Side-chain edits in a minibinder against a flavobacterial 3-beta hydroxysteroid dehydrogenase/isomerase domain-containing protein

The chemical problem at this site is to cover two kinds of surface at once. A beta strand offers backbone groups that need hydrogen-bond partners, while a neighboring helix offers aliphatic side chains interspersed with charges. The target is a 3-beta hydroxysteroid dehydrogenase/isomerase domain-containing protein from Flavobacteriales, and the sequence used may represent only one domain. All structures and binding outcomes here are computed, and none is measured.

Target sequence: MKKAGFIGGSGFIESDIISLLLNKNFDVKVSTTDISRKENYEHLMELDHSENLYVCEIDTQLKSALSNFTKDCDLVIFMNPSDIKF

Starting binder, 93 residues: GKKIIIIAFLPEGSIDEIIDKLPISIEYDEDKNTIVIIIDGQVINVPFKISEEDKDIELFFSFYSDDDLELLSDEDIEILKEIVEILKKRLKQ

In silico complex, binder last:
Amino acid sequence: MKKAGFIGGSGFIESDIISLLLNKNFDVKVSTTDISRKENYEHLMELDHSENLYVCEIDTQLKSALSNFTKDCDLVIFMNPSDIKF
Amino acid sequence: GKKIIIIAFLPEGSIDEIIDKLPISIEYDEDKNTIVIIIDGQVINVPFKISEEDKDIELFFSFYSDDDLELLSDEDIEILKEIVEILKKRLKQ
């Protein structure tokens, strides 16, 4: 497994899992609903190997956006599904 | 390639609502210990035995691409177990 995608939530639970994956040499994509709100994901830039981490703005209300985000991922993690506004 | 999808139940009882909104459908074949997943018209069969380790709310899913249905490697399984352990710690807090 080489690329992981993270959808839903940008809390600190995700940091533990993202850190694990980065330390195992994954490229990690993290979704956000608003890329201009850096406070929602800037804590991830402090993780070891964060040069392999990419933040992508997606509209989780669009099935095509979810499909495009996940199609190149070997592992997809949906966190806090009730917080995802589909 | 391979594709693995994990859906975390935080809170319980919300997975059906989420699955209806994703480009996936999921079904469990208890007789074959297999989860059948359809992503964008592609059918993926994942060997999966339901765990009784934590009976309350947590369901772990694993997916493979239907181009080459491959069993998870020992390394892949260990990564998934570590992810599950992180999720369990957060749910107990």
């Amino acid at each position: 497994m080489k690329k992981a995608g993270f959808i839903g939530g940008s809390g600190f639970i995700e940091s533990d899992i993202i850190s694990l994956l980065l330390n195992k040499n994954f490229d990690v994509k993290v979704s956000t609903t608003d890329i201009s709100r850096k406070e929602n994901y800037e804590h991830l830039m402090e993780l070891d190997h964060s040069e392999n981490l990419y933040v992508c703005e997606i509209d989780t209300q669009l099935k095509s956006a979810l499909s495009n985000f996940t199609k190149d991922c070997d592992l997809v993690i949906f966190m806090n599904p009730s917080d995802i506004k589909f | 390639g391979k594709k693995i999808i994990i859906i975390a139940f935080l809170p319980e009882g919300s997975i059906d609502e989420i699955i209806d909104k994703l480009p996936i459908s999921i079904e469990y074949d208890e007789d074959k210990n297999t989860i059948v997943i359809i992503i964008d018209g592609q059918v993926i069969n994942v060997p999966f035995k339901i765990s009784e380790e934590d009976k309350d709310i947590e369901l772990f899913f694993s997916f493979y691409s239907d181009d080459d249905l491959e069993l998870l490697s020992d390394e892949d399984i260990e990564i998934l177990k570590e992810i599950v352990e992180i999720l369990k710690k957060r749910l107990k807090q």

In the starting model, the binder's first strand pairs with the target through backbone hydrogen bonds from I4, I6 and A8 to target D74, V76 and F78. Its third helix lies along target I13, D16, I17, L20 and K24. Edits always refer to binder residues. Each mutant is built on and compared with the reference, the best design so far, which is initially the starting binder.

Against the target, the K3T/I6K/K21F/D76Y mutant is predicted to perform on par with the reference. It adopts a different pose. Binder T3 lacks the hydrogen bond that K3 makes to the backbone of target T70. In the first strand, K6 gives up the packing of I6 on target L75 and I77, lying instead against F78 and P81 and keeping the backbone bond to F78. Binder F21 loses the contact of K21 with target F86, and Y76 rests on target L75 where D76 met M1. The tie probably reflects an alternative arrangement, so it says little about lysine in the original pose. The edits are dropped.

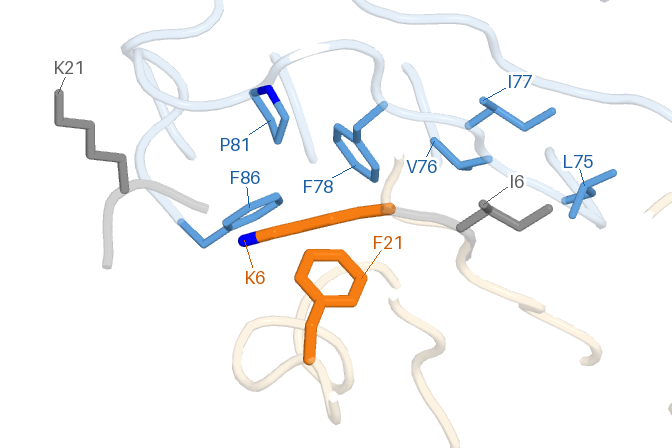
I6K and K21F near target L75, I77, F78 and F86, with old side chains in gray, new ones in orange and target residues in blue. Dashes in these pictures mark polar contacts in a single prediction; only those that persist from model to model count as bonds in the text.

In simulations of the complex, the K3Q mutant is predicted to bind about as favorably as the reference. In the loop preceding the first strand, glutamine keeps the hydrogen bond to the target T70 backbone, adds one to C73, and packs on V76 instead of K71. Binder I7 also gains contact with target P81. A neutral amide evidently serves as well as a charged amine here, but brings no clear benefit, and the reference stands.

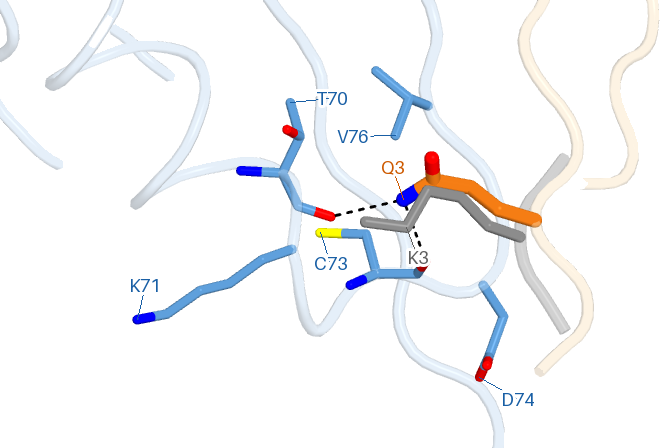
K3Q with target T70, K71, C73, D74 and V76.

If the I7V mutant is tested, it is expected to come out level with the reference. This strand residue only grazes target F78 and P81 as isoleucine, and L75, V76 and I77 as valine. The pose shifts, and binder I18 leaves target P81. Shortening a side chain that makes so little contact plausibly costs little. Valine is not adopted.

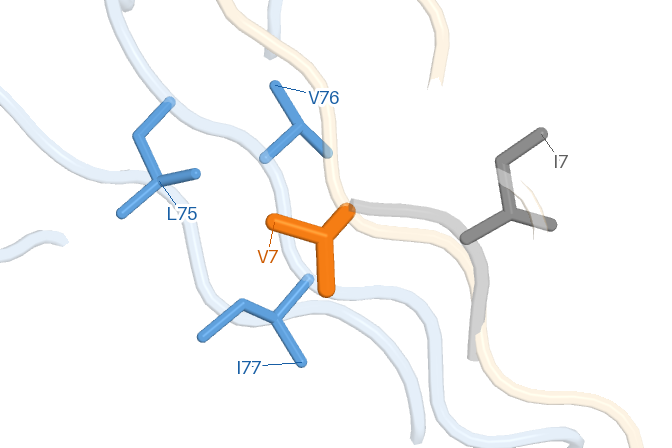
I7V near target L75, V76 and I77, with the old binder laid onto the new pose.

Predicted binding after K2N/I6F/D40N/E82Y is worse than that of the reference. No reliable pose emerges. Binder K2 and D40 are loop residues with little or no target contact, whereas I6 sits on target L75 and I77, and helical E82 packs on target L20 and forms a salt bridge with K24. An aromatic ring could crowd the paired strands, and tyrosine removes the charge pair, but neither effect is isolated. The edits are discarded.

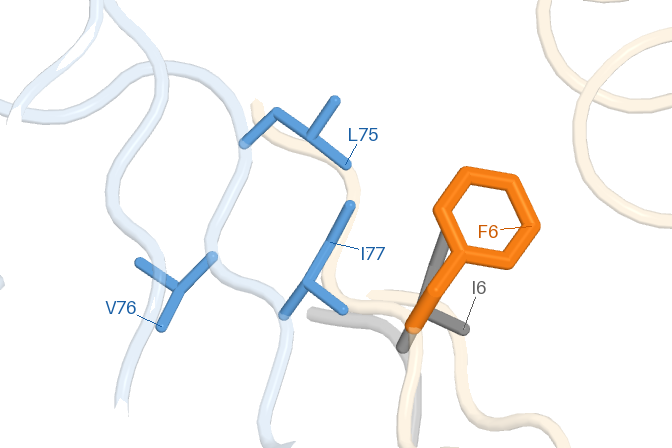
I6F with target L75, V76 and I77.

Carrying I7R/L10F/S14T/R90K, the binder is predicted to attach less firmly. The model cannot place it with confidence. Arginine brings a charge beside the hydrophobic target F78, and phenylalanine enlarges a loop residue that rests on target N80. Binder R90 packs on target I13 and pairs with D16; lysine keeps its charge but offers fewer hydrogen-bond donors. Binder S14 has no steady contact to lose. The cause is unresolved, and the reference is unchanged.

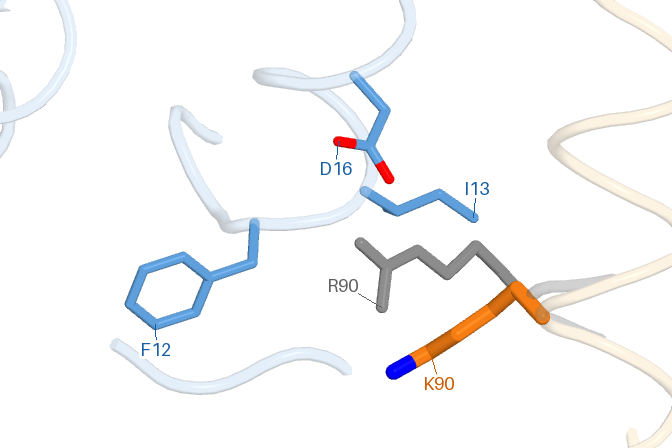
R90K with target F12, I13 and D16.

Against the target, the I86P mutant is predicted to perform worse than the reference. Binder I86, in the third helix, packs on target D16, I17 and L20, and with proline there is no dependable pose. Proline lacks the amide hydrogen needed for helical bonding and has a shorter reach, so it probably both distorts the helix and weakens its packing. Isoleucine stays.

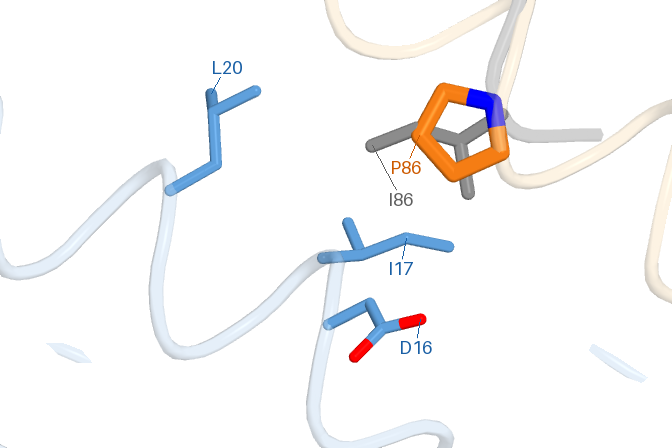
I86P with target D16, I17 and L20.

In simulations of the complex, the F9G mutant is predicted to bind more favorably than the reference. Binder F9, just past the first strand, has no steady target contact, and glycine only brushes target P81. The larger changes lie elsewhere: binder I7 settles on target F78, I83 gains target I77, and R90 moves from target I13 to E14, while I18 leaves target P81. Removing an idle ring and freeing the backbone may let the neighboring strand seat better. This mutant becomes the reference.

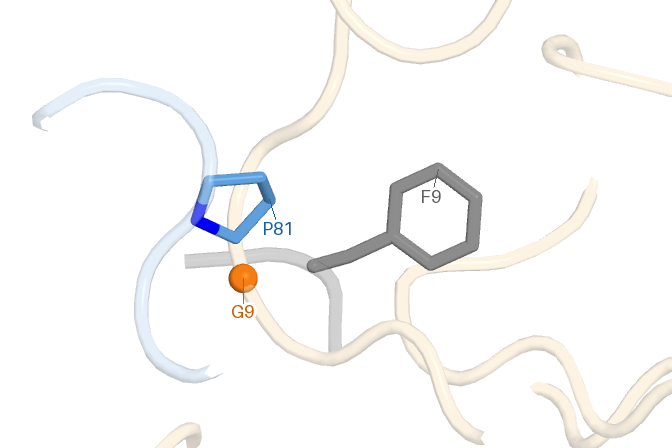
F9G with target P81.

If the A8L/G9D/L22F mutant is tested, it is expected to come out far behind the reference. It has no convincing pose. In the reference, binder A8 makes backbone hydrogen bonds to target F78 and N80, and loop residue L22 packs on F78. All three edits add bulk near the end of the paired strands, and aspartate also replaces the flexibility of glycine with a charge. Crowding is plausible, and none is retained.

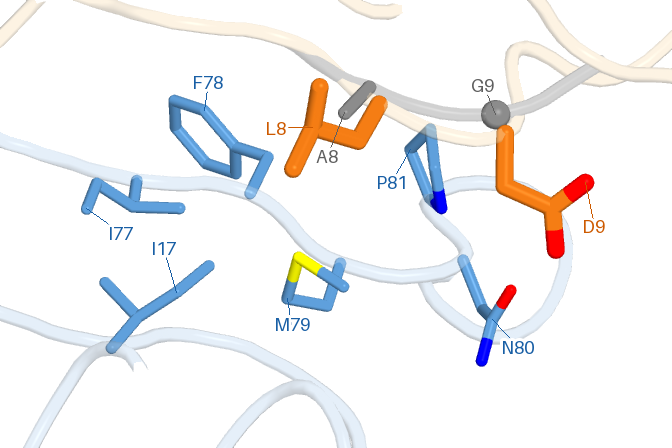
A8L and G9D near target I17, I77, F78, M79, N80 and P81.

Predicted binding after A8L alone is worse than that of the reference. Again no pose can be trusted. Leucine could form the same backbone bonds as alanine, so the likely problem is room for its side chain. This edit suffices to do harm, although the larger loss in the preceding mutant suggests that G9D, L22F or both add to it. Alanine is kept.

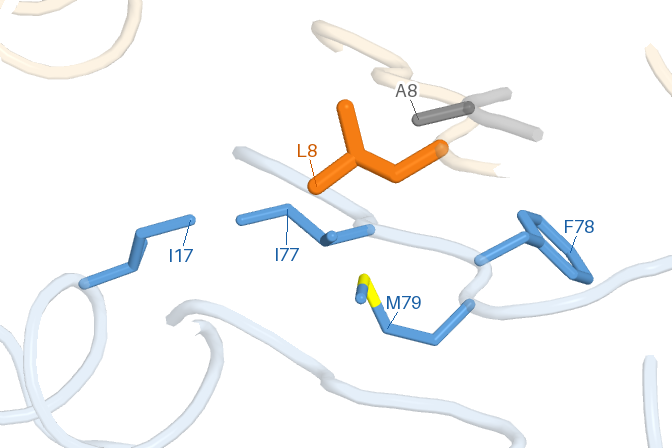
A8L with target I17, I77, F78 and M79.

Carrying I7F, the binder is predicted to attach more firmly. Both side chains pack on target F78, but phenylalanine offers a broader, aromatic surface to that ring, which may explain the gain. Binder L10 now reaches target F78 and M79, and R90 returns from target E14 to I13, while A8 loses its backbone bond to target N80. The reference now carries I7F/F9G.

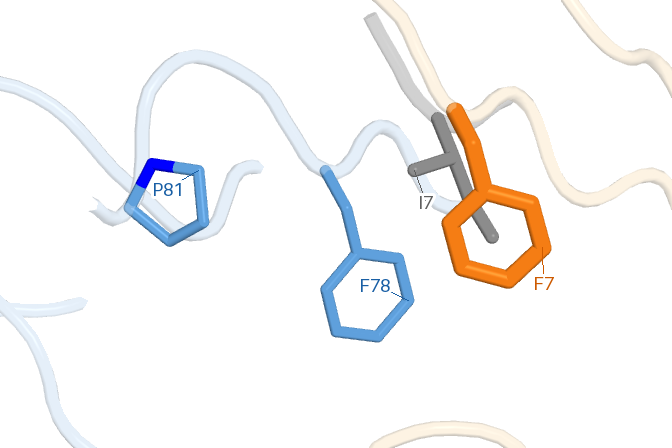
I7F with target F78 and P81.

Against the target, the K2Q/I86T/L87K/L91Q mutant is predicted to perform far worse than the reference. No settled pose is found. Binder K2 and L91 make only glancing contact, but I86 packs on target D16 and I17, and L87 on target I17 and M79. Three of the edits make the third helix more polar, and burying a hydroxyl or a charge against target I17 would be costly. That is a reasonable inference for the group, which is rejected.

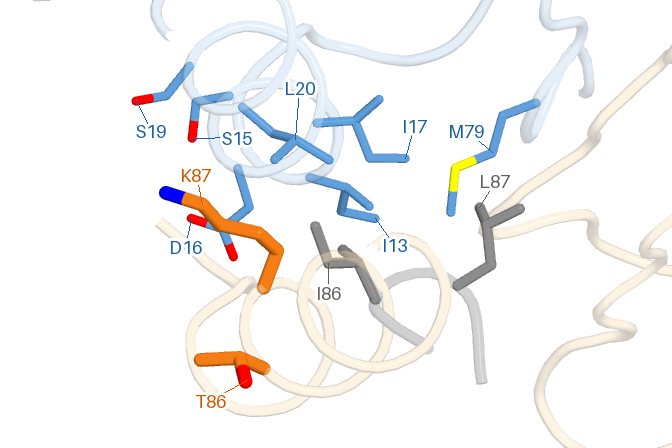
L87K and I86T near target I13, D16, I17, L20 and M79, with the mutant laid onto the earlier design's pose.

In simulations of the complex, the I5A/L10N/P23D mutant is predicted to bind far less favorably than the reference. Binder I5 packs on target F78, which alanine scarcely reaches. Binder L10 covers target F78, M79 and P81, whereas asparagine only skims P81 and S82. Loop position 23 goes from a faint contact with target S67 to none that persists. Binder I18 also leaves target F78, and K21 leaves L66. New contacts, including binder F7 with target P81 and A8 with M79, do not compensate. The loss of hydrophobic cover around target F78 is the likeliest cause, and the reference stands.

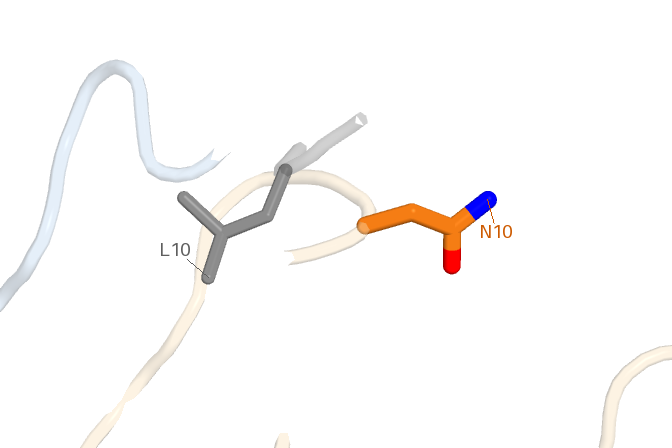
L10N, with the old binder laid onto the new pose and no target residue close enough to be drawn.

If the I4L mutant is tested, it is expected to come out far behind the reference. Leucine keeps the packing on target M1 and L75 and the backbone bonds to D74 and V76. Binder A8 even gains packing on target M79 and a backbone bond to N80. The contacts do not explain this result, though the greater preference of beta-branched isoleucine for strands may matter. Isoleucine is kept.

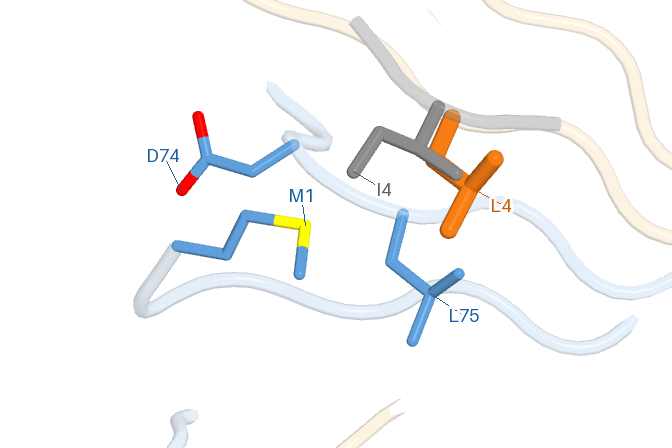
I4L with target M1, D74 and L75.

Predicted binding after I4W/I5W/A8M/I83N is far worse than that of the reference. The complex has no well-defined pose. Three residues of the pairing strand grow, including A8, where leucine is already unfavorable. In the third helix, a polar amide replaces the isoleucine that packs on target I17 and I77. Crowding and lost hydrophobic contact could both contribute, and the edits are discarded.

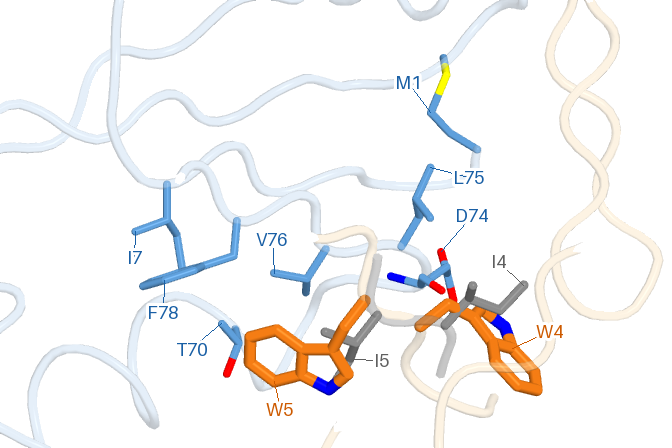
I4W and I5W near target M1, D74, L75, V76 and F78.

Carrying K3Q/E17R/T34N/L87I, the binder is predicted to attach more firmly. Binder Q3 makes the same hydrogen bonds to the target T70 and C73 backbone as K3 does in this reference. In the first helix, R17 packs on target F86, which E17 hardly reaches; arginine's long chain and flat cationic group suit an aromatic ring. Binder I87 keeps the contacts of leucine with target I17 and M79, and loop position 34 remains without steady contact. Binder A8 and R90 gain target M79, and R90 trades target I13 for E14. Since K3Q alone is neutral in the starting binder, the other edits may matter more, but none is isolated. All four enter the reference.

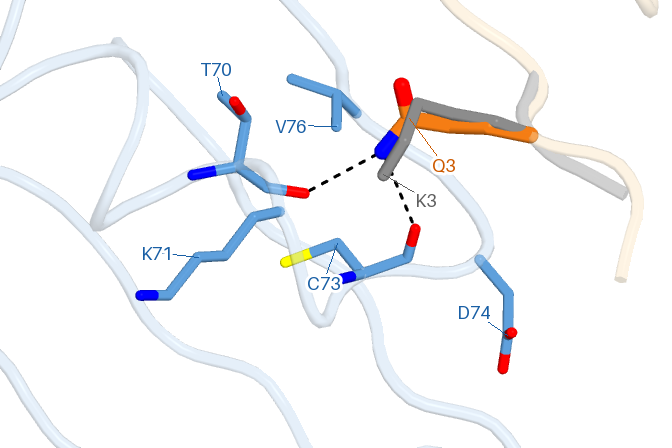
K3Q with target T70, K71, C73, D74 and V76.

Against the target, the Q3I/I4R/A8R mutant is predicted to perform far worse than the reference. No credible pose remains. Isoleucine cannot donate side-chain hydrogen bonds to the target T70 and C73 backbone. The arginines put long, charged chains where binder I4 meets target L75 and A8 meets M79, probably disrupting both ends of the strand pairing. None is carried forward.

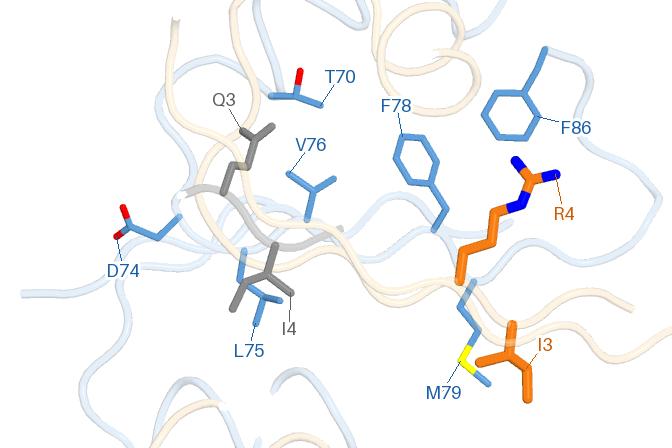
I4R and Q3I near target T70, D74, L75, V76 and F78, with the mutant laid onto the earlier design's pose.

In simulations of the complex, the L10I/S14E/E85R mutant is predicted to bind more favorably than the reference. Binder L10 packs only on target F78 in this reference, while isoleucine spans F78, M79 and N80. Of the helical positions, 14 still just grazes target F86 and 85 still has no steady contact. Binder R90 returns from target E14 to I13, I86 leaves target L20, and E82 loses its salt bridge with target K24. Wider packing by I10 is the most visible explanation, though the two charge changes could also contribute. All three are kept.

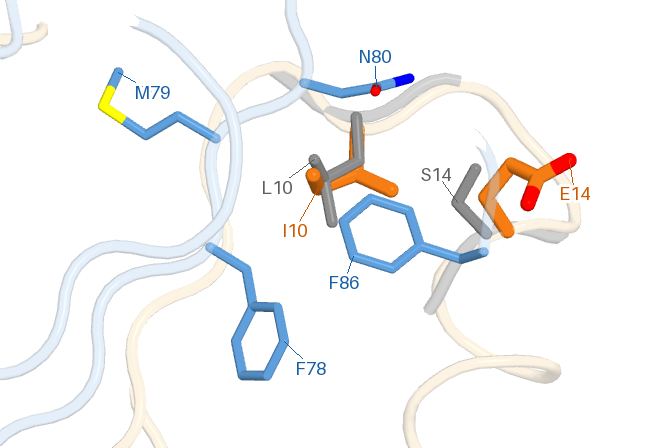
L10I and S14E with target F78, M79, N80 and F86.

This last mutant is the best design overall. It carries K3Q/I7F/F9G/L10I/S14E/E17R/T34N/E85R/L87I, has a confidently modelled interface, and is predicted to bind far better than the starting binder.

Final binder: GKQIIIFAGIPEGEIDRIIDKLPISIEYDEDKNNIVIIIDGQVINVPFKISEEDKDIELFFSFYSDDDLELLSDEDIEILKEIVRIIKKRLKQ

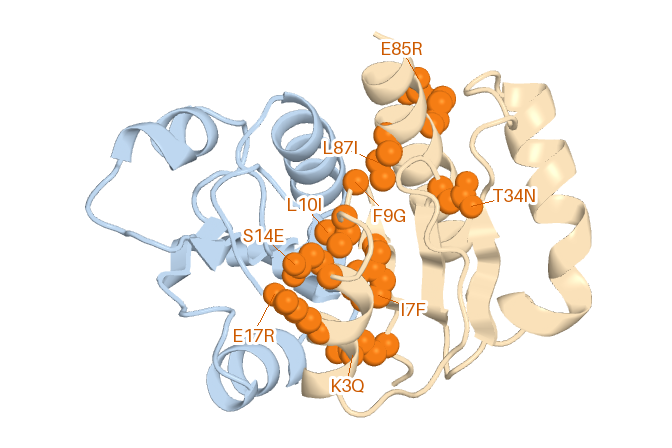
The whole final complex, with the target in pale blue, the binder in pale orange and side chains that differ from the start as orange spheres.

For this target, the predictions favor a binder strand that pairs with target D74, V76 and F78 through the backbone of positions 4, 6 and 8. The preferred side chains are isoleucine at 4 and 6, against target L75 and I77, and a small alanine at 8. A hydrogen-bond donor at 3, glutamine or lysine, serves the target backbone near T70. Target F78 is best surrounded by hydrophobic side chains, here binder I5, F7, I10, I18 and L22, with glycine at 9 in the adjoining loop. On the third helix, the models favor aliphatic residues at 83, 86 and 87 around target I17, with binder I79 against target K24 and F26, and R90 paired with target D16. The salt bridge from binder E82 appears dispensable.

The predictions most directly disfavor leucine at 4 or 8 and proline at 86. With less certainty, because those edits come in groups, they also argue against very bulky or charged side chains along the pairing strand, reduced hydrophobic cover on target F78, and polar residues facing target I17.